The starting design was a 123-residue nanobody modelled against 30S ribosomal protein S17 from a Thermoproteota archaeon.

Target sequence: MSSAERPKYEVKVIRLERAVRTRKEVKEKVKEMLGSSVVRKFSKDAVDCPVLGKRVSFVECYVCPNFIRRFKGVVHCRGEPISSSEE

Starting nanobody: ELQLVESGGGLVQAGGSLTVSCAASGFTDNIDYIGWSRQAPGKERELVAMIFNDGEIAYADTVEGRFTISRDNAKNTLYLQMNSLKPEDTAMYYCVALERYRRGGRAIFYKYWGQGTQVTVSG

Predicted complex (target, then binder):
């Protein structure tokens, strides 16, 4: 039961015909956690990130500290500021 | 503390079916997914099936269409139904879970395994 935390943003997951670019080190980390097949599936999923003001792959979103959950095609997001240097 | 205990492994002929189970206890609200990983002799571990905390299910390409993951929340039990088994499915099958925590603006992940149950596909 993971519905206790309330998000600042609810962001629809968008399915694309082509993958959005994902940083190599993030892709490798998520492959260890979810496997190559799942990373490929998710790399065609994207979100219009309200914090960064741009579209990012769901794989990038999955490792973000603002990620709370994905529920029925919607990402629940804390919406806290993110450093551009990627801490 | 999360505990994962597998059972139901065994010897089965190619083309056959087998279900393995995972008794899981100590769940927290921090579980990101629960699923199955396997390791064949001389190979790296392969994550084959998982259920995310929102109920979404994902499979590795190597097993999609043949394996079905399911969960009985009332019994805290995870299942993997394996159909159309092939010799290359021979492996130790582990119940796995991923926890996700947030600390100081970073996401931190912990991965847990059970002891495994052996599945051997002959013929």
């Amino acid at each position: 039961m993971s519905s206790a935390e309330r998000p600042k943003y609810e962001v629809k997951v968008i399915r694309l015909e082509r993958a959005v670019r994902t940083r190599k080190e993030v892709k490798e980390k998520v492959k260890e956690m979810l496997g190559s097949s799942v990373v490929r599936k998710f790399s065609k999923d994207a979100v219009d990130c309200p914090v960064l003001g741009k579209r990012v792959s769901f794989v990038e979103c999955y490792v973000c500290p603002n990620f709370i959950r994905r529920f029925k095609g919607v990402v629940h997001c804390r919406g806290e500021p993110i450093s551009s240097s990627e801490e | 503390e999360l505990q994962l205990v597998e059972s139901g492994g065994g010897l089965v002929q190619a083309g056959g079916s087998l279900t393995v189970s995972c008794a899981a206890s100590g769940f927290t609200d921090n579980i990101d997914y629960i699923g199955w990983s396997r390791q064949a002799p001389g190979k790296e571990r392969e994550l084959v099936a998982m259920i995310f905390n929102d109920g979404e299910i994902a499979y590795a390409d190597t097993v999609e269409g043949r394996f079905t993951i399911s969960r009985d929340n009332a019994k805290n039990t995870l299942y993997l139904q394996m159909n159309s088994l092939k010799p290359e499915d021979t492996a130790m099958y582990y119940c796995v879970a991923l926890e996700r925590y947030r600390r100081g603006g970073r996401a931190i992940f912990y991965k847990y395994w059970g002891q495994g149950t052996q599945v051997t596909v002959s013929g």

With each chain numbered sequentially, rather than by an antibody scheme, the nanobody's Tyr33, Leu47, Met50 and Phe52 gathered around target Leu34, while its Leu98 and Phe109 lay against target Met33. Binder Asp32 and Arg100 both met target Tyr62. Around these contacts, binder Glu56, Asp61 and Arg102 formed salt bridges with target Arg70, Arg40 and Glu80, respectively.

However plausible, the structures and binding effects described here were computed, not measured. Each round made replacements in the template, the best design up to that point, and was judged against it.

## Round 1: A58K

Ala58, in CDR2, rested against Val38 on a target helix. In sum, A58K was a predicted improvement, and it became the template. The lysine kept the Val38 contact and also reached target Phe42, so its long aliphatic stem probably covered nonpolar surface that a methyl group could not.

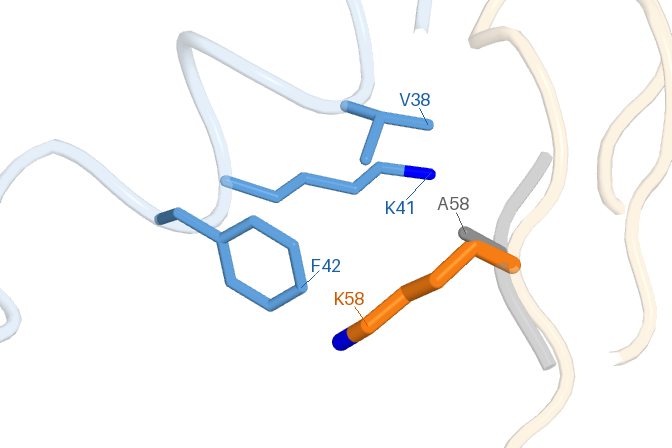
A58K beside target Val38, Lys41 and Phe42, with the old side chain gray, the new one orange and target residues blue. These views use one predicted model apiece and draw its polar contacts as dashes; some don't hold up in repeat predictions, and the text doesn't count them.

## Round 2: N53D and K58Q

Binder Asn53 only grazed target Arg69 and Arg70, while Lys58 lay on target Val38 and Phe42. Carrying N53D and K58Q, the binder was predicted to attach more firmly, and both were kept. Gln58 held the same partners, and Asp53 made no lasting contact. Both replacements made the binder more negative near a basic surface, which may explain the gain, though their shares could not be separated.

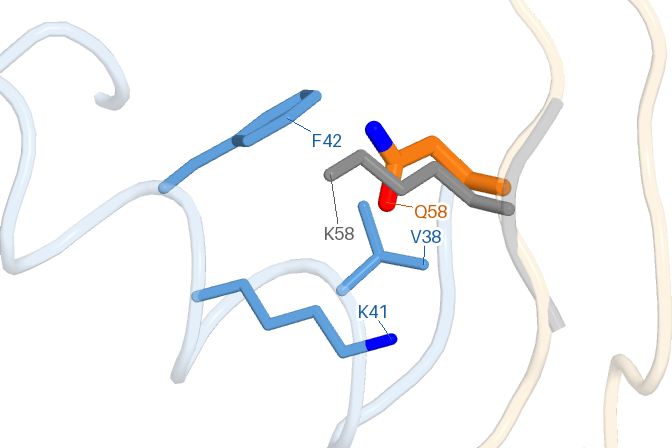
K58Q with target Val38, Lys41 and Phe42.

## Round 3: E56R and A107S

Glu56 paired with target Arg70, and Ala107 in CDR3 brushed target Lys29 and Val63 to Pro65. Weaker binding was computed for E56R with A107S, so the template stood. Ser107 hydrogen-bonded to the backbone of target Val63 and Cys64, but Arg56 put a positive charge beside Arg70. Trading attraction for repulsion probably outweighed anything the serine offered.

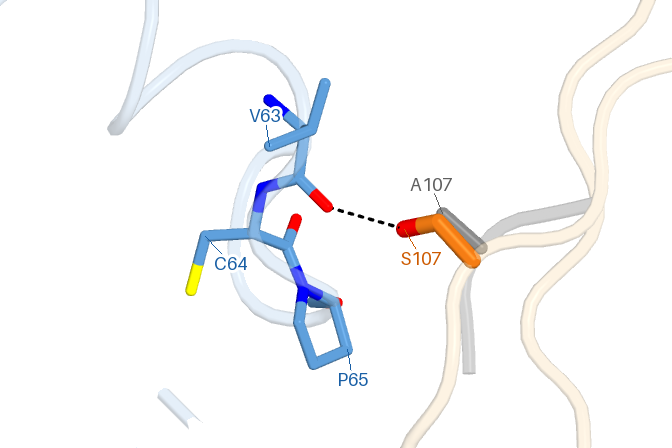
A107S with target Val63, Cys64 and Pro65.

## Round 4: D32I and Q58D

Asp32 in CDR1 lay against target Tyr62 and hydrogen-bonded to it, while Gln58 covered target Val38 and Phe42. The prediction for D32I with Q58D amounted to a large setback, and neither was kept. The binder could not be placed reliably, leaving no new contacts to read. Isoleucine cannot make the side-chain hydrogen bond, and aspartate is a poor match for a nonpolar patch, so either could have contributed.

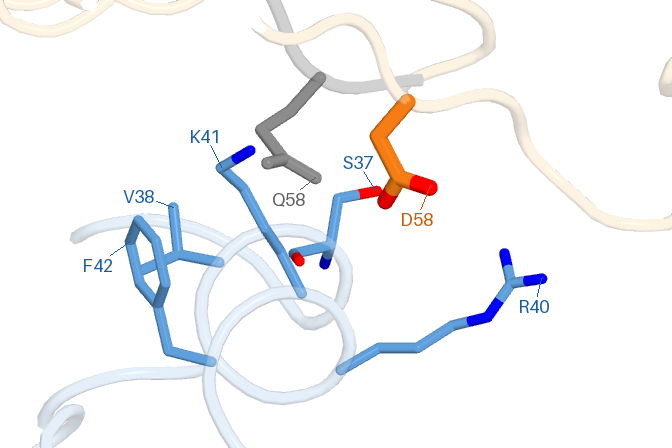
Q58D with target Ser37, Val38, Arg40, Lys41 and Phe42.

## Round 5: D54S and Q58H

Asp54 in CDR2 leaned on target Phe71, and Gln58 on target Val38 and Phe42. With D54S and Q58H, the binder was expected to attach about as firmly as before, and the template was unchanged. Ser54 kept Phe71 and added a hydrogen bond to the backbone of target Arg70, whereas His58 retained only Phe42. A gain and a loss may have cancelled, or neither mattered much.

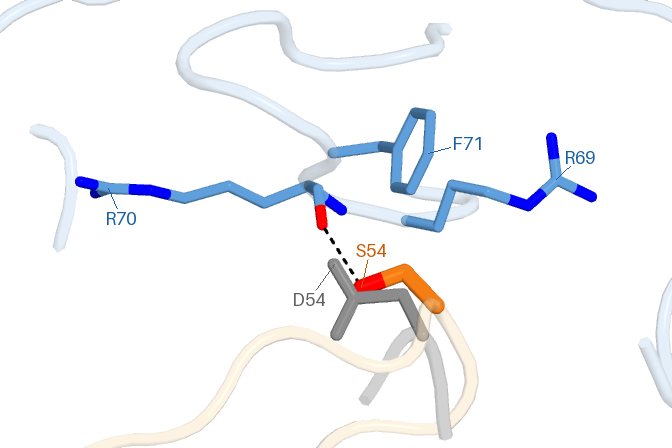
D54S with target Arg69, Arg70 and Phe71.

## Round 6: F52M

Phe52 belonged to the binder's cluster around target Leu34. Computed binding for F52M was essentially unaltered, and the template kept its phenylalanine. Met52 merely skimmed target Tyr62, and the salt bridge from binder Glu56 to target Arg70 disappeared. The contacts did not explain why these losses were tolerated.

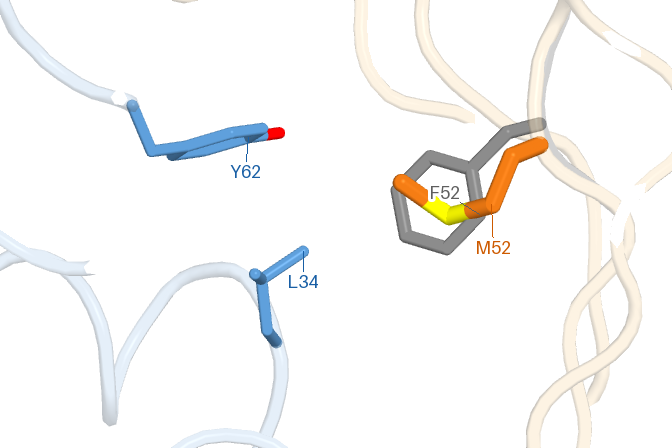
F52M with target Leu34 and Tyr62.

## Round 7: D32R and F109I

Asp32 held its hydrogen bond to target Tyr62, and Phe109 in CDR3 spread over target Lys29, Met33 and Val63. Taken together, D32R and F109I were a severe predicted setback and were discarded. No dependable binding arrangement emerged. A long cation in place of a short acid might have disrupted the Tyr62 site, and isoleucine might have covered less than the ring had.

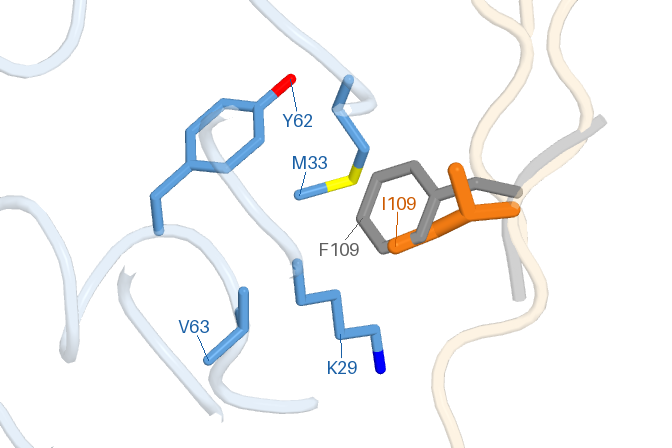
F109I with target Lys29, Met33, Tyr62 and Val63.

## Round 8: D54Q and F109G

Asp54 touched target Phe71, and Phe109 again began against target Lys29, Met33 and Val63. Bearing D54Q and F109G, the binder was predicted to hold less firmly, and the pair was dropped. Gln54 contacted target Arg69 and Phe71, but Gly109 hardly reached Met33. Binder Arg100 and Ala107 gained hydrogen bonds, while Asp61 lost its salt bridge to target Arg40. Removing the ring's nonpolar contact seemed the likeliest cost, though it was not tested alone.

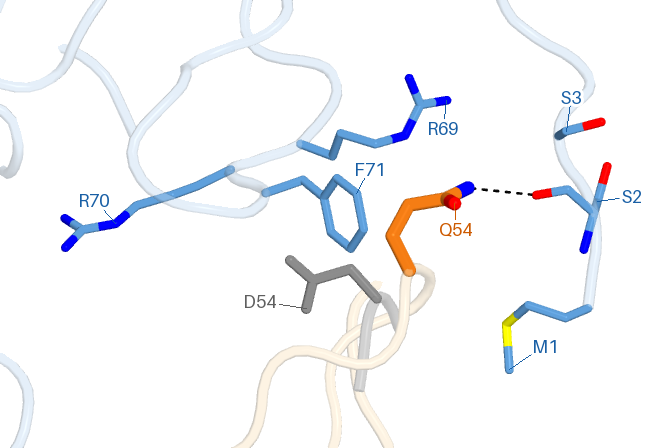
D54Q with target Arg69, Arg70, Phe71 and the target's N-terminal residues.

## Round 9: D32W and M50Y

Asp32 engaged target Tyr62, and Met50 in CDR2 nestled against target Leu34 and Val38. Much weaker binding was computed for D32W with M50Y, and the template stayed. The modelled complex was too uncertain to assign contacts. Both replacements introduced bulky, rigid rings, and either may have crowded a closely fitted site.

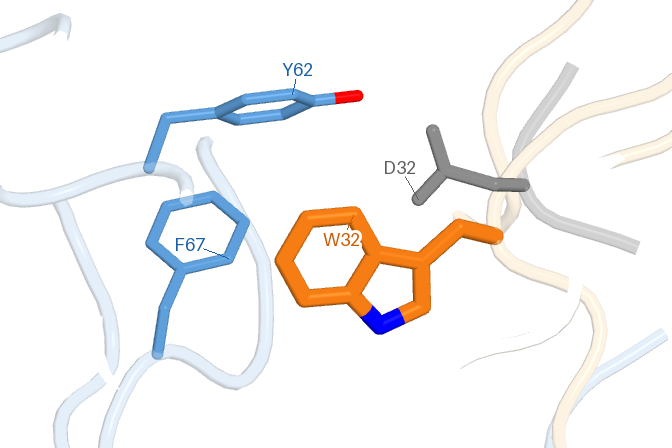
D32W with target Tyr62 and Phe67.

## Round 10: R100I and R102N

In CDR3, Arg100 lay along target Tyr62 and Phe67 and hydrogen-bonded to the Tyr62 backbone. Arg102 bridged to target Glu80 while resting against the like-charged target Arg78. The predicted verdict on R100I with R102N was a major setback, and neither went forward.

Ile100 kept only nonpolar contact with Tyr62, and Asn102 touched Arg78 and bonded to the backbone of target Pro65. The whole binder shifted: Asp32 left Tyr62, Tyr33 lost its hydrogen bond to target Met33 and met target Phe42, and Phe52 reached target Val38 and Lys41. One or both arginines probably helped set the binder's orientation.

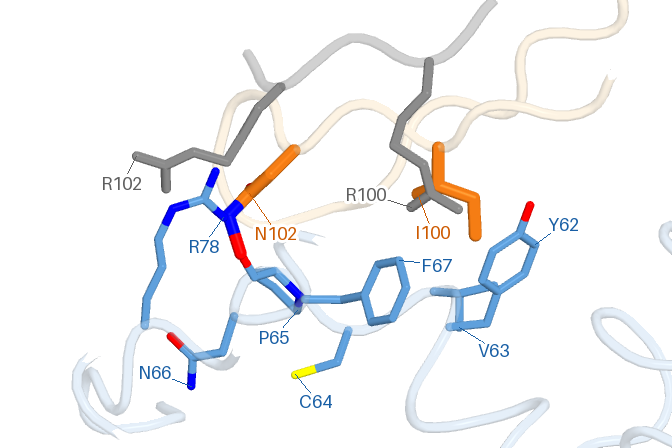
R100I and R102N with target Tyr62, Pro65, Phe67 and Arg78.

## Round 11: D29S and D54G

Asp29 in CDR1 had no stable partner on the target, and Asp54 sat against target Phe71. Carrying D29S and D54G, the binder was expected to attach more firmly, and this became the template. Ser29 also stayed clear, and Gly54 only brushed target Arg69 to Phe71. However, binder Asp53 now settled against Arg69, and binder Arg106 formed a salt bridge with target Glu86. Glycine may have let CDR2 fit the target strand better, although D29S could also have contributed.

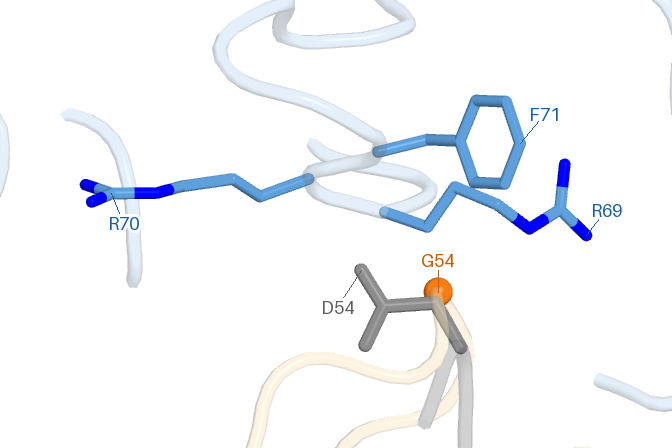
D54G with target Arg69, Arg70 and Phe71.

## Round 12: E56D and R102H

Glu56 and Arg102 formed salt bridges with target Arg70 and Glu80, respectively. For E56D with R102H, computed binding weakened, and both were set aside. Asp56 only grazed target Phe42, and His102 hydrogen-bonded to target Arg78 and the Pro65 backbone. Both salt bridges were gone, as was the one from binder Arg106 to target Glu86. The shorter side chains presumably lacked the reach, and histidine most of the charge, to maintain the original pairings.

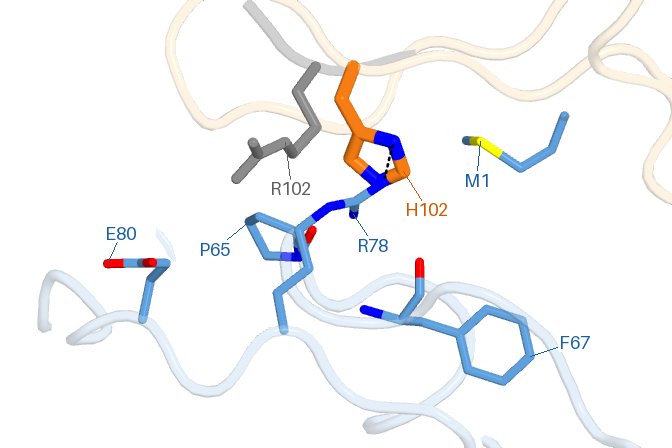
R102H with target Pro65, Phe67, Arg78 and Glu80.

## Round 13: S29R and G54W

Ser29 made no persistent contact, and Gly54 lightly touched target Arg69 to Phe71. Overall, S29R with G54W was a predicted setback and was not retained. Arg29 found no partner, while Trp54 lay against target Phe67 and Arg70. CDR3 gained contact with target Tyr62 and Met33, but binder Asp53 lost both its packing and its salt bridge with Arg69. The indole may have displaced the loop, and added positive charge may have suited this basic target poorly.

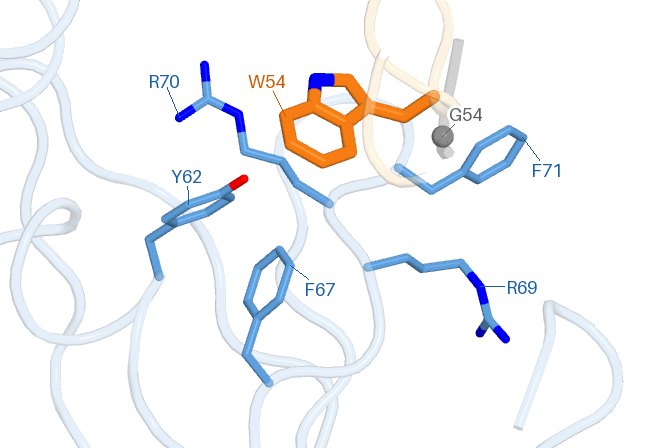
G54W with target Tyr62, Phe67, Arg69, Arg70 and Phe71.

## Round 14: N30L and Q58F

Asn30 in CDR1 had no regular target contact, while Gln58 by now lay across target Val38, Lys41 and Phe42. With N30L and Q58F, the binder was modelled as attaching less firmly, so the template held. Leu30 remained unengaged, Phe58 kept the glutamine's partners, and binder Phe52 gained contact with target Tyr62. These contacts offered no clear reason for the decline.

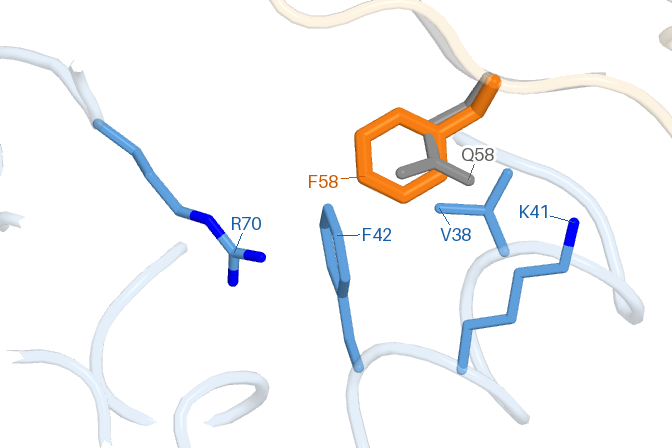
Q58F with target Val38, Lys41, Phe42 and Arg70.

## Round 15: D32S and L98K

Asp32 was bonded to target Tyr62, and Leu98 in CDR3 rested on target Met33. The computation for D32S with L98K gave far weaker binding, and both were rejected. There was no trustworthy placement to inspect. Serine may have been too short or lacked the needed charge, and lysine may have buried a charge against the methionine.

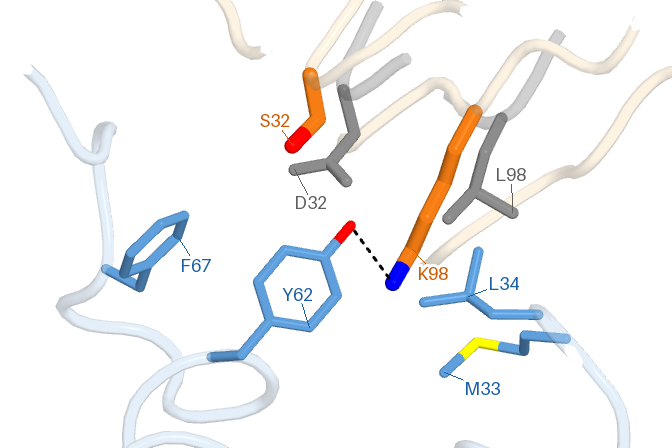
L98K and D32S with target Met33, Leu34, Tyr62 and Phe67.

## Round 16: G54D and Q58F

Gly54 skimmed target Arg69 to Phe71, and Gln58 covered target Val38, Lys41 and Phe42. In sum, G54D with Q58F was a large predicted setback, leaving the template in place. Phe58 kept those partners and Asp54 returned to Phe71, but binder Asp53 lost its hold on Arg69. Q58F had accompanied a smaller decline in round 14, which suggested that losing the glycine carried its own cost, though N30L blurred that comparison.

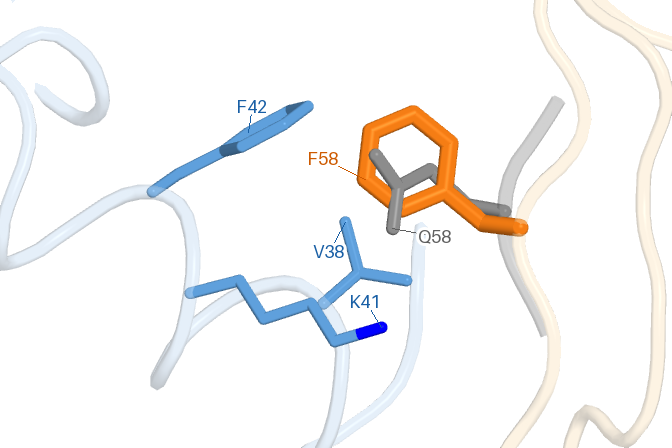
Q58F with target Val38, Lys41 and Phe42.

## Round 17: L98I

Leu98 lay against target Met33. Carrying L98I alone, the binder was predicted to attach less firmly, so leucine stayed. Ile98 still touched Met33, but binder Asp53 no longer packed against target Arg69. Since the two side chains are isomers, shape was the likely cause: branching next to the backbone may have subtly altered how the binder was seated.

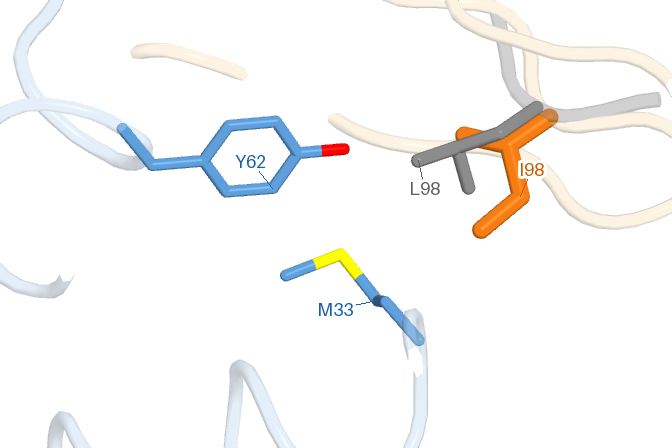
L98I with target Met33 and Tyr62.

## Round 18: D53I

Asp53 lay against target Arg69 and formed a salt bridge with it. Computed binding for D53I was about the same, and the aspartate was retained. Ile53 still rested on Arg69 without any charge pairing, which suggested that close contact here mattered more than the salt bridge, or that nonpolar contact could make up for it.

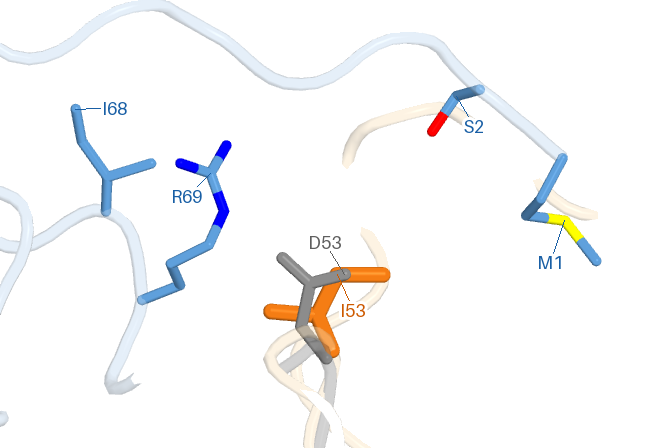
D53I with target Met1, Ser2, Ile68 and Arg69.

## The final design and the target's preferences

The best design was the template from round 11, carrying D29S, N53D, D54G and A58Q relative to the start. Its predicted binding was far better than the starting design's, and its interface was modelled with confidence.

Final nanobody: ELQLVESGGGLVQAGGSLTVSCAASGFTSNIDYIGWSRQAPGKERELVAMIFDGGEIQYADTVEGRFTISRDNAKNTLYLQMNSLKPEDTAMYYCVALERYRRGGRAIFYKYWGQGTQVTVSG

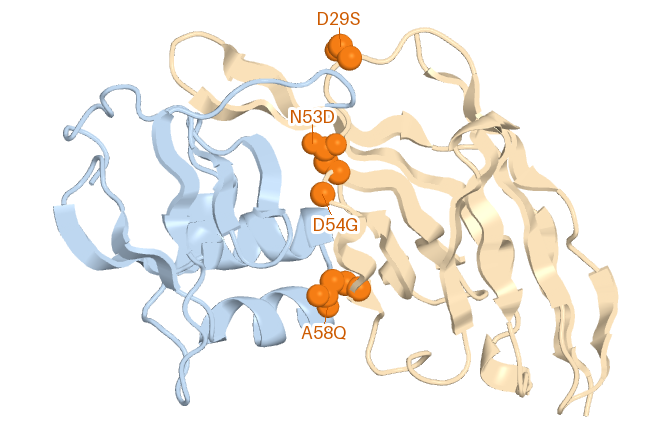
The final complex, with the target pale blue, the binder pale orange and side chains that differ from the start shown as orange spheres.

The predictions favored keeping a nonpolar core over target Met33 and Leu34, supplied by binder Tyr33, Leu47, Met50, Phe52, Leu98 and Phe109. Position 52 tolerated methionine, whereas position 98 preferred leucine even to isoleucine. At target Tyr62, they favored binder Asp32 and Arg100. Every design that replaced Asp32 lost a reliable placement, although each carried a second replacement. Around the core, they favored long, complementary charges, with binder Glu56 facing target Arg70 and binder Arg102 facing target Glu80.

The predicted gains all involved CDR2. The favored loop had a flexible side chain with a polar tip, such as glutamine, at 58, glycine at 54, and a residue at 53, acidic or nonpolar, able to lie against target Arg69. Judging mostly from paired replacements, the things to avoid were positive charge at 56 or 98, shorter side chains at 56, 100 and 102, loss of the ring at 109, bulk at 50 or 54, and aspartate or phenylalanine at 58. New hydrogen bonds or packing did not by themselves signal better predicted binding, particularly when established contacts were lost along the way.